The target is a PilZ domain-containing protein from Pseudomonadota, possibly just one domain of it: MPAAKVASYVRRQPRWECDVEVVVEDDCGRELMGRVANMSDGGFMAECEEKVRLGSIVEVRVPGRGRLRAEVRWVLGWRFGAMILSETPEG

The starting binder is an antibody Fv, with chains VH and VL: VH: EVQLQQSGAELVRPGASVKLSCTTSGFTLKDIALHWVKQRPEQGLEWIGRLFLRFSSIKYDPKFQGKATITVDTSSNTAYLHLSSLTSEDTAVYYCDGRIEDDYFEYWGPGTSVTVSS VL: DIVMTQSPSSLTVTTGEKVTMTCKSSQSLSNGNNINNYLTWYQQKPGQSPKLLIYWASTRYSGVPDRFTGSGSGTDFTLSISGVQAEDLAVYYCQNHLKTPNTFGAGTKLELK

Predicted complex (target, then binder):
């Protein structure tokens, strides 16, 4: 029956490609230029002009949206993947 | 073929300015982090700064603030190092170095000799 | 800024010997749990541009002979050359690649007897 397969696919969260310039505040308080390349409800992949530290908490300022607190889950060169911990909207 | 090409040797007077160039071929400047490195005669390597076009970012070692300025012409795949108020301390070979961080490919230019002579 | 300290400043050895030189950074070059160490080693032969030997502290660049070995993590790094050859006459530099300014060490000069 297709119902079980449909339920399985509905559990997946969609990811979307984007290309958003952001400011990344690293765990040392540096403000770095970055770009968010894709995003889902719980995470994102981004690029940053300096190496971010694996396992660190960063804040990502998204123009017109707010600040995302995220934990860096993997690093590959200037790319990193992060899990979103919280969001602070701003006006 | 991937190469960095650098402008020719410069003989200049103290107090003058000079503009050094580094042109990519075989790849575009947007694909790399491009660094400028100074080497005085029989001395070590000094990092001057980095152009990282992907992030619209230029960074300098603080000791080169006010001495060096990095600019770019993306249409010609050329980066420039401007050196101002030249003194004998600026007599050196200046290298550009392009690096692709993800795969760690790296290409050094041949260097440009600058001689500041009174 | 990260200070890179290399030692010794020079070495004199004979062909076939093992050479070891060190590089210490004033701050950790690790990216967290010491998985990525952003330390590079360069070789500069007389009259030539520098050439990349080792990146991520221990990964040999394409075309680098396996007699060159990079090791270490955090703040303490080592470059070793097993069975030194005549063409290894050069100055060897380490560089911080973790964050700008990407400072260099002062170099270790390798001389052959």
């Amino acid at each position: 029956m297709p119902a079980a397969k449909v339920a399985s696919y509905v559990r997946r969260q969609p990811r979307w490609e984007c290309d958003v310039e952001v400011v990344v505040e690293d765990d040392c308080g540096r403000e770095l230029m970055g770009r968010v390349a894709n995003m889902s409800d719980g995470g994102f992949m981004a690029e940053c002009e300096e190496k971010v530290r694996l396992g660190s908490i960063v804040e990502v300022r998204v123009p017109g949206r707010g600040r995302l607190r995220a934990e860096v889950r993997w690093v590959l060169g200037w790319r990193f993947g992060a899990m979103i911990l919280s969001e602070t909207p701003e006006g | 073929e991937v190469q960095l090409q650098q402008s020719g040797a410069e003989l200049v007077r103290p107090g003058a300015s000079v503009k050094l160039s580094c042109t990519t071929s075989g790849f575009t400047l947007k694909d790399i982090a491009l660094h400028w490195v100074k080497q005085r005669p029989e001395q070590g390597l000094e990092w001057i700064g980095r152009l990282f076009l992907r992030f619209s970012s230029i960074k300098y070692d603080p000791k080169f603030q006010g001495k060096a300025t990095i600019t770019v012409d993306t249409s010609s795949n050329t980066a420039y190092l401007h050196l101002s108020s030249l003194t004998s301390e600026d007599t050196a070979v200046y290298y550009c170095d392009g690096r692709i961080e993800d795969d760690y490919f790296e290409y050094w230019g041949p260097g440009t000799s600058v001689t500041v002579s009174s | 800024d990260i200070v890179m300290t290399q030692s010794p400043s020079s070495l004199t050895v004979t062909t076939g010997e093992k050479v070891t030189m060190t590089c210490k950074s004033s701050q950790s070059l690790s990216n967290g749990n010491n998985i990525n160490n952003y330390l590079t080693w360069y070789q500069q032969k007389p009259g030539q541009s520098p050439k990349l030997l080792i990146y991520w502290a221990s990964t040999r660049y394409s075309g680098v002979p396996d007699r060159f070995t990079g090791s270490g993590s955090g703040t303490d790094f080592t470059l070793s050359i097993s069975g030194v050859q005549a063409e290894d006459l050069a100055v060897y530099y380490c560089q911080n690649h973790l964050k700008t300014p990407n400072t260099f060490g002062a170099g270790t000069k390798l001389e052959l007897k």

Numbering is sequential along each chain rather than by an antibody scheme. The target site has an acidic stretch (E47, E49, E50), basic residues (R30, K51, R53, R79) and nonpolar surface at M33, L54 and W78. At the start, VH covers E47, E49 and W78, while VL runs along E50 to L54. All structures and binding effects described here are computed predictions, not measurements. Each mutant is compared with the reference, the best design up to that point.

The first mutant changes E to N at VH position 101 and K to N at VL position 99, and is a better predicted binder. VH N101 lies against target W78, as the glutamate does. VL K99 puts a positive charge beside target R30, whereas the neutral asparagine only grazes R30 and E50. Relief of that repulsion is a plausible cause, though neither change is tested alone. Both are carried forward.

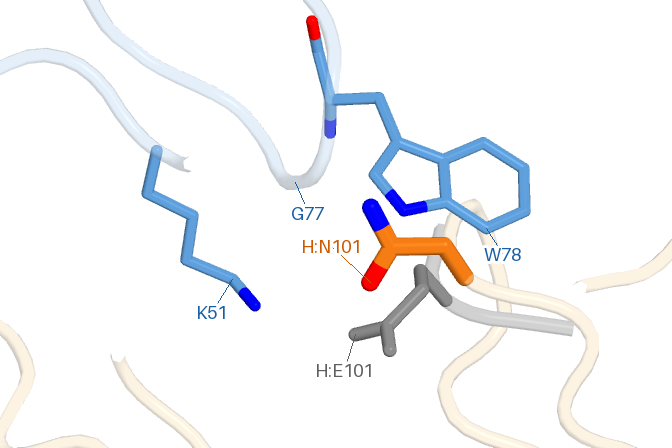
E to N at VH position 101, with the old side chain gray, the new one orange, and target K51, G77 and W78 blue. Here and below, any dashes link polar atoms that lie close in one sampled model; some don't hold up in repeat predictions, and the text doesn't count them.

Changing R to S at VH position 99 and N to I at VL position 102 is expected to hurt. VH 99 loses a faint touch on target W78, and VL 102 has no lasting target contact in either form. Elsewhere, the salt bridge from VH R50 to target E49 gives way to one from VH K59 to target E50. These contacts do not clearly explain the result.

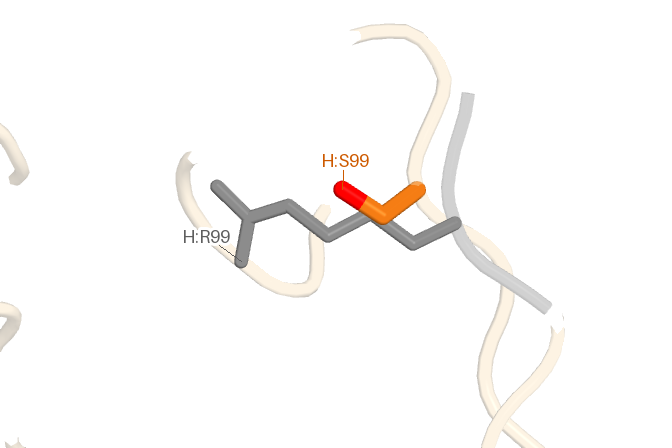
R to S at VH position 99, with no target residue near enough to draw.

With S to V at VH position 57 and Y to G at VL position 38, the Fv is a poorer predicted binder. Valine rests against target M33 and E49 but cannot make the serine's hydrogen bond to E49. Glycine removes the ring that lies along target K51. Either loss could outweigh the salt bridges that VH K59 gains with target E49 and E50.

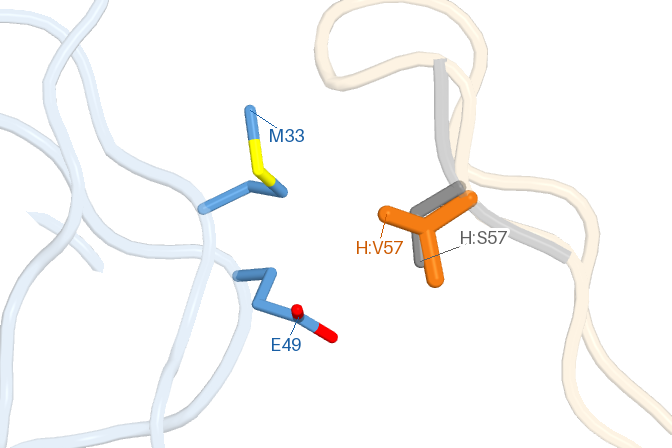
S to V at VH position 57, beside target M33 and E49.

Pairing R to S at VH position 99 with L to D at VL position 98 gives a better predicted binder. VH S99 now sits against target W78, and VL D98 makes a backbone hydrogen bond to target K51, which the leucine only brushes. The neighbouring VH loop also engages: N101 bonds backbone to backbone with target W78, and D102 forms a salt bridge with target K51. The same serine appears in an earlier, poorer mutant, so the accompanying VL change seems to matter. Both changes join the reference.

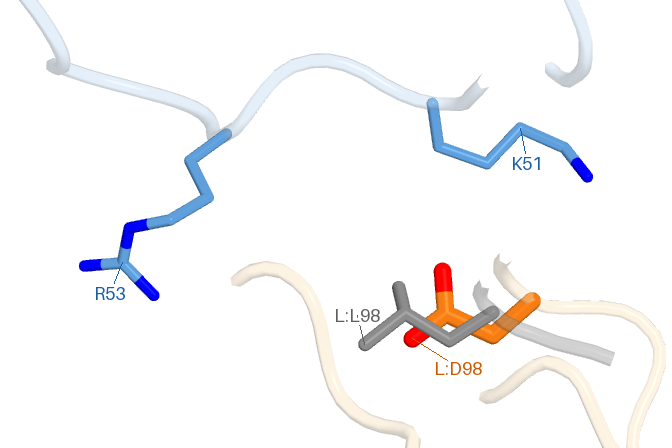
L to D at VL position 98, with target K51 and R53.

The mutant with F to W at VH position 55 and G to E at VL position 32 is a poorer predicted binder. Tryptophan covers the same target patch as phenylalanine, M33 to R35 and E47 to E49, and the glutamate only skims target R53 and L54. The cost may lie at target E50, which loses its packing against VL N99 and T100 and now has the like charge of VH D103 nearby.

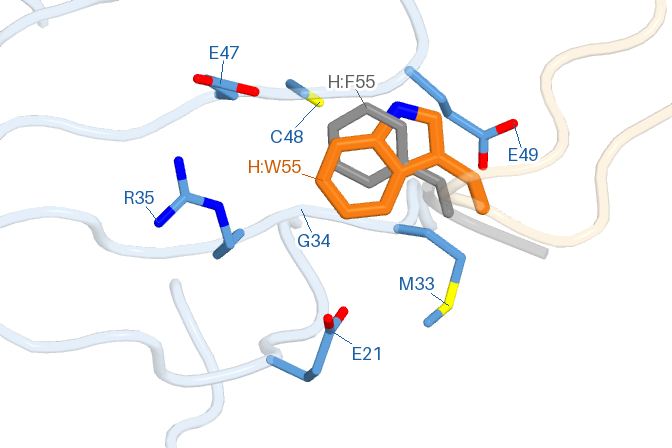
F to W at VH position 55, among target residues including M33, R35, E47 and E49.

Together, D to E at VH position 102 and D to I at VH position 103 are expected to hurt. Both aspartates form salt bridges with target K51, and VH D103 also hydrogen-bonds to target W78. The longer glutamate holds K51 only through a backbone hydrogen bond, while isoleucine lies against target L76. The new packing probably cannot replace the charge pairing.

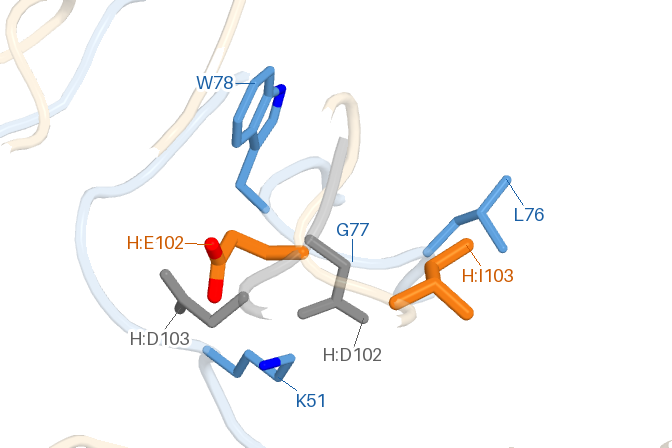
D to E at VH position 102 and D to I at VH position 103, with target K51, L76, G77 and W78.

Changing K to R at VH position 59 and S to Y at VH position 99 yields a poorer predicted binder. Arginine pairs with target E50 as well as E49, but tyrosine hardly reaches target W78, which also loses its hydrogen bonds to VH N101 and D103. The large ring may unsettle the loop around that tryptophan.

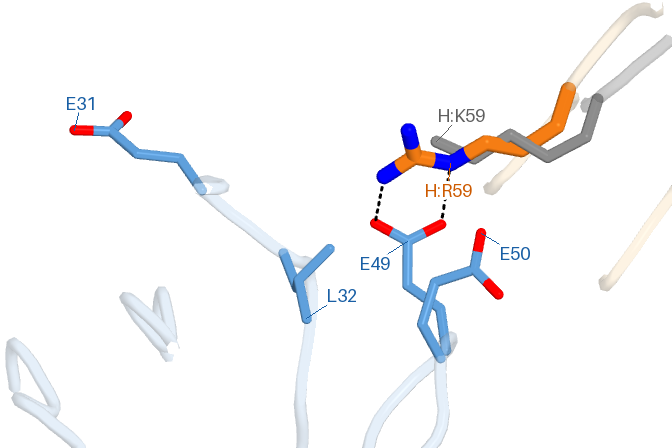
K to R at VH position 59, near target E31, L32, E49 and E50.

The combination of F to P at VH position 105 and D to F at VL position 98 is expected to hurt. VL 98 trades its backbone hydrogen bond to target K51 for packing against K51 and R53. VH 105 has no stable target contact either way, yet VH S99 and N101 lose contacts with target W78. Proline restricts the backbone and could reshape that loop.

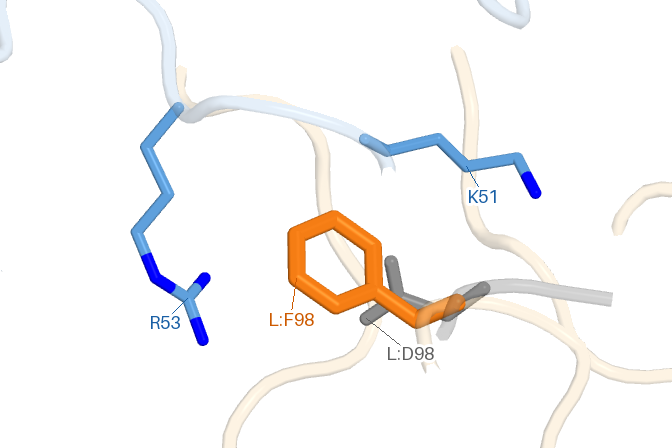
D to F at VL position 98, alongside target K51 and R53.

A mutant carrying N to M at VL position 36 and T to I at VL position 100 is a poorer predicted binder. The asparagine hydrogen-bonds to the backbone of target V75, and the threonine holds target E50 through both backbone and side chain. Their nonpolar replacements make only glancing contact, suggesting that these spots depend on polar groups.

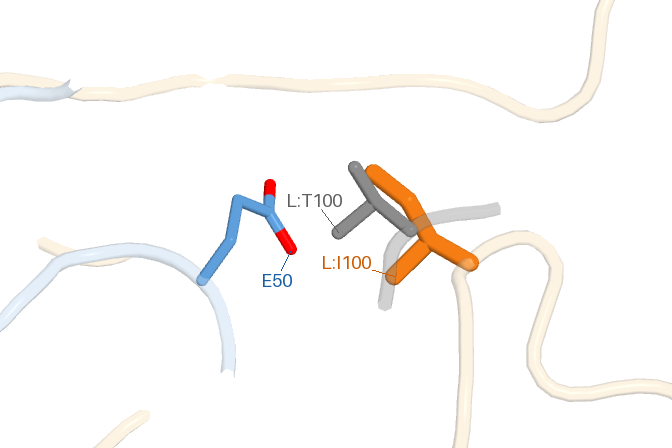
T to I at VL position 100, next to target E50.

Introducing N to W at VL position 31 and Y to R at VL position 38 makes a far poorer predicted binder. Tryptophan lies against target V75, giving up the asparagine's hydrogen bonds to the target backbone at V52 and L54. Arginine keeps contact with target K51 and bonds to the V52 backbone, but brings positive charge near R53. Lost bonds and repulsion may both contribute, along with a loosened VH hold on target W78.

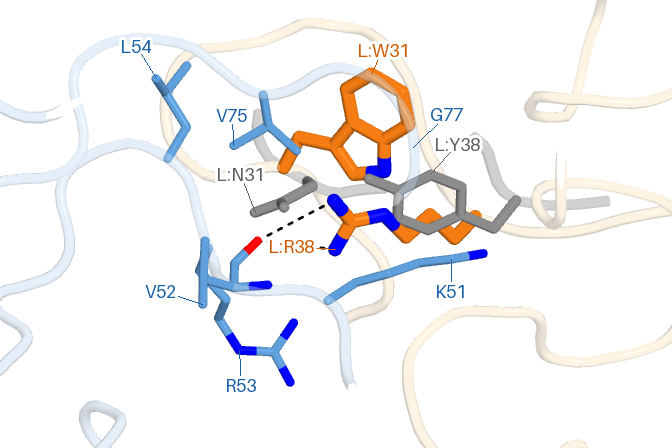
Y to R at VL position 38 and N to W at VL position 31, with target K51 to L54, V75 and G77.

F to I at VH position 52, together with D to M at VH position 102, is expected to hurt. Isoleucine retains the phenylalanine's contacts with target E49 and W78. Methionine also rests on W78 but cannot form the salt bridge to target K51, and VH N101 and D103 lose their hydrogen bonds to W78. The missing charge is a likely factor, although the missing ring may count too.

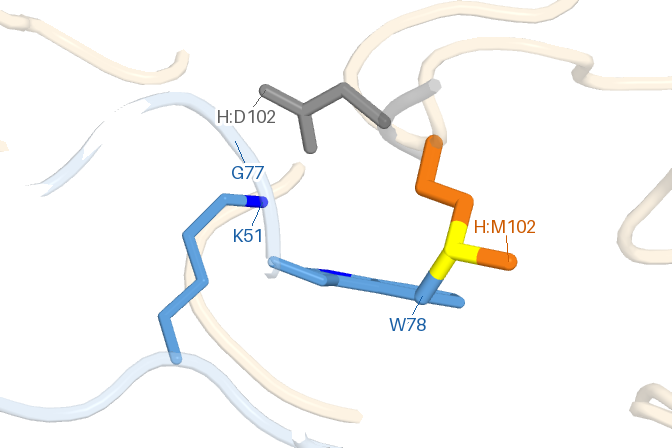
D to M at VH position 102, near target K51, G77 and W78.

With D to R at VH position 102 and N to L at VL position 36, the design is a poorer predicted binder. Reversing the charge removes a salt bridge to target K51 and leaves only a light touch on W78. Leucine cannot supply the asparagine's hydrogen bond to the backbone of target V75. Each change appears to give up a polar anchor for little return.

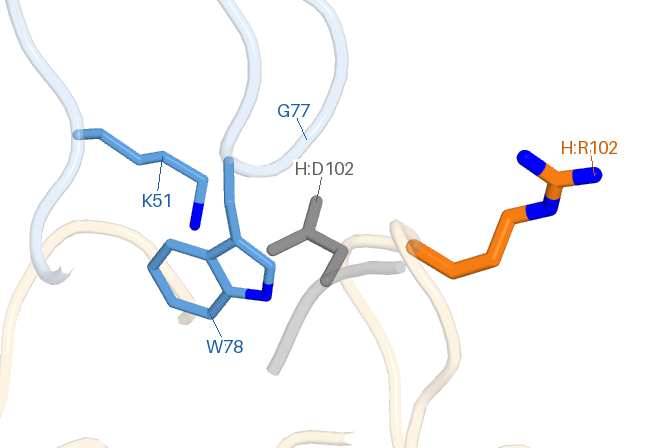
D to R at VH position 102, with target K51, G77 and W78.

Changing R to L at VH position 54 and F to L at VH position 55 leaves predicted binding about the same. VH L54 exchanges a salt bridge with target E47 for packing against target R35. VH L55 covers the phenylalanine's patch except for target M33. This edge seems to accept aliphatic packing, but the reference stays as it is.

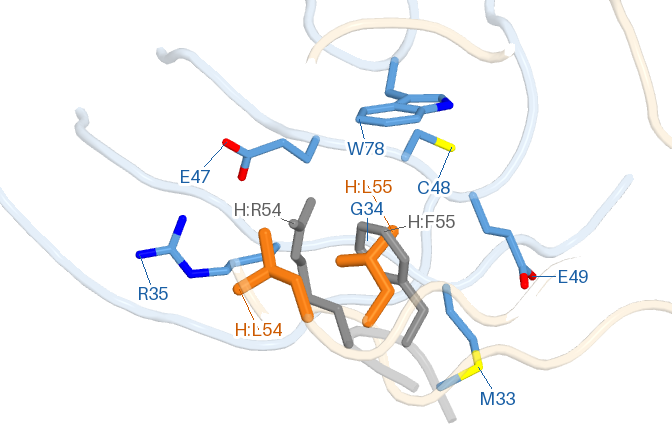
F to L at VH position 55 and R to L at VH position 54, with target M33 to R35, E47 to E49 and W78.

The pair F to N at VH position 52 and S to T at VH position 99 is expected to hurt greatly. Both original residues lie against target W78, and the phenylalanine also meets target E49. Neither replacement stays in contact with the target, and the hydrogen bonds from VH N101 and D103 to W78 disappear. Dismantling so much of the tryptophan's surroundings probably explains the size of the drop.

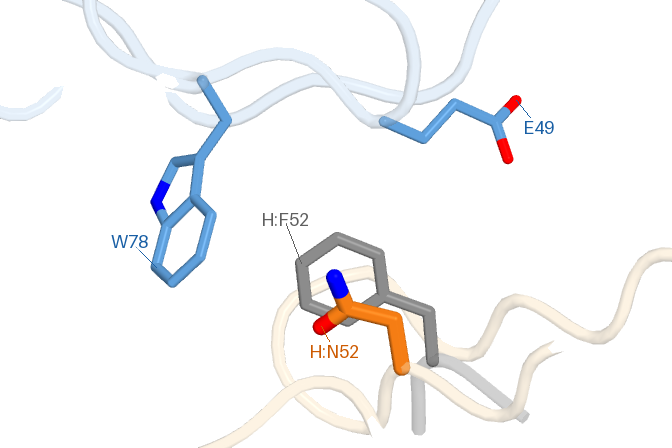
F to N at VH position 52, with target E49 and W78.

Combining S to Y at VH position 99 with N to G at VL position 31 produces a poorer predicted binder. Tyrosine fails to keep the serine's contact with target W78, and VH N101 and D103 again lose their bonds to it. Glycine bonds to target L54 through its backbone but lacks the asparagine's hold on V52 and R53. Either change could be responsible.

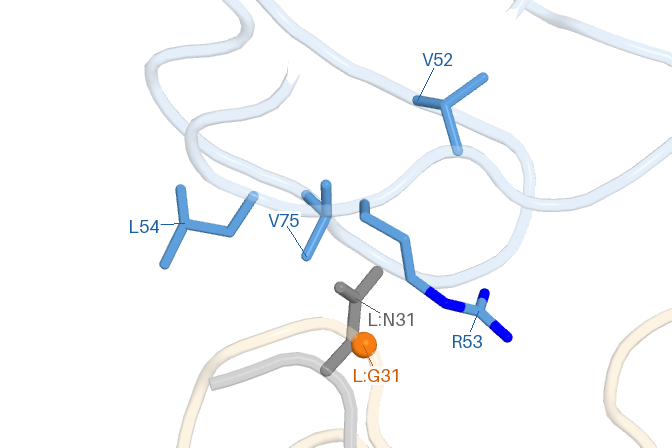
N to G at VL position 31, near target V52, R53, L54 and V75.

The changes I to A at VH position 100 and D to W at VH position 102 are expected to hurt. Alanine loses only a marginal touch on target W78. The new tryptophan contacts target E47 and W78, with a backbone hydrogen bond to the latter, but forfeits the salt bridge to K51. VH A33, S99 and N101 also lose contacts with target W78, so the added bulk may displace more than it supplies.

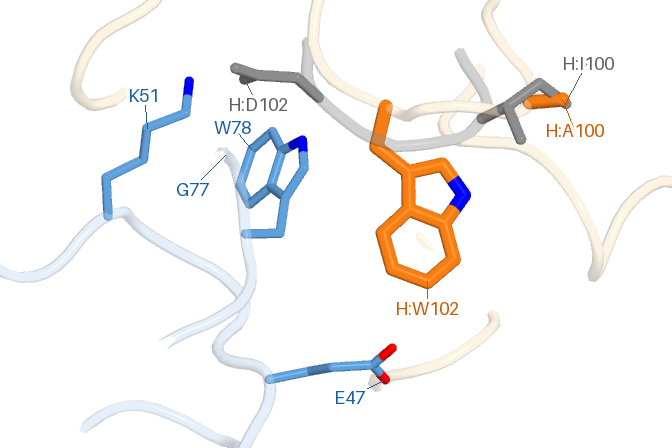
D to W at VH position 102 and I to A at VH position 100, with target E47, K51, G77 and W78.

The best design overall is the fourth mutant: VH: EVQLQQSGAELVRPGASVKLSCTTSGFTLKDIALHWVKQRPEQGLEWIGRLFLRFSSIKYDPKFQGKATITVDTSSNTAYLHLSSLTSEDTAVYYCDGSINDDYFEYWGPGTSVTVSS VL: DIVMTQSPSSLTVTTGEKVTMTCKSSQSLSNGNNINNYLTWYQQKPGQSPKLLIYWASTRYSGVPDRFTGSGSGTDFTLSISGVQAEDLAVYYCQNHDNTPNTFGAGTKLELK

It carries R to S at VH position 99, E to N at VH position 101, L to D at VL position 98 and K to N at VL position 99. It is a far better predicted binder than the start, and its interface is modelled with confidence.

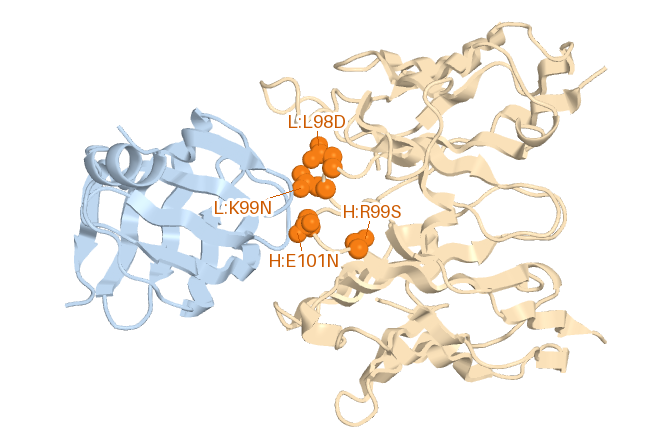
The whole final complex, with the target pale blue, the binder pale orange and side chains that differ from the start as orange spheres.

The predictions favor a binder that surrounds target W78 and pairs acids with target K51. Around W78, that means aromatic VH F52, small VH A33 and S99, and hydrogen bonds from VH D103 and the backbone of VH N101. For K51, it means short acidic side chains at VH 102 and 103, the ring of VL Y38, and backbone hydrogen bonds from VL H97 and D98. Every mutant replacing VH D102 fares worse, even with glutamate, although each also carries another change.

Small polar side chains are favored at VL N31 and N36, facing the target backbone, and at VH S57 and VL T100, facing target E49 and E50. Basic VH R50 and K59 complement those same acids, while VH 54 and 55 tolerate a pair of leucines. The predictions argue against positive charge near target R30 or R53, tyrosine at VH 99, and trading the central polar contacts for nonpolar bulk. Because all changes come in pairs, these preferences for individual positions remain inferences.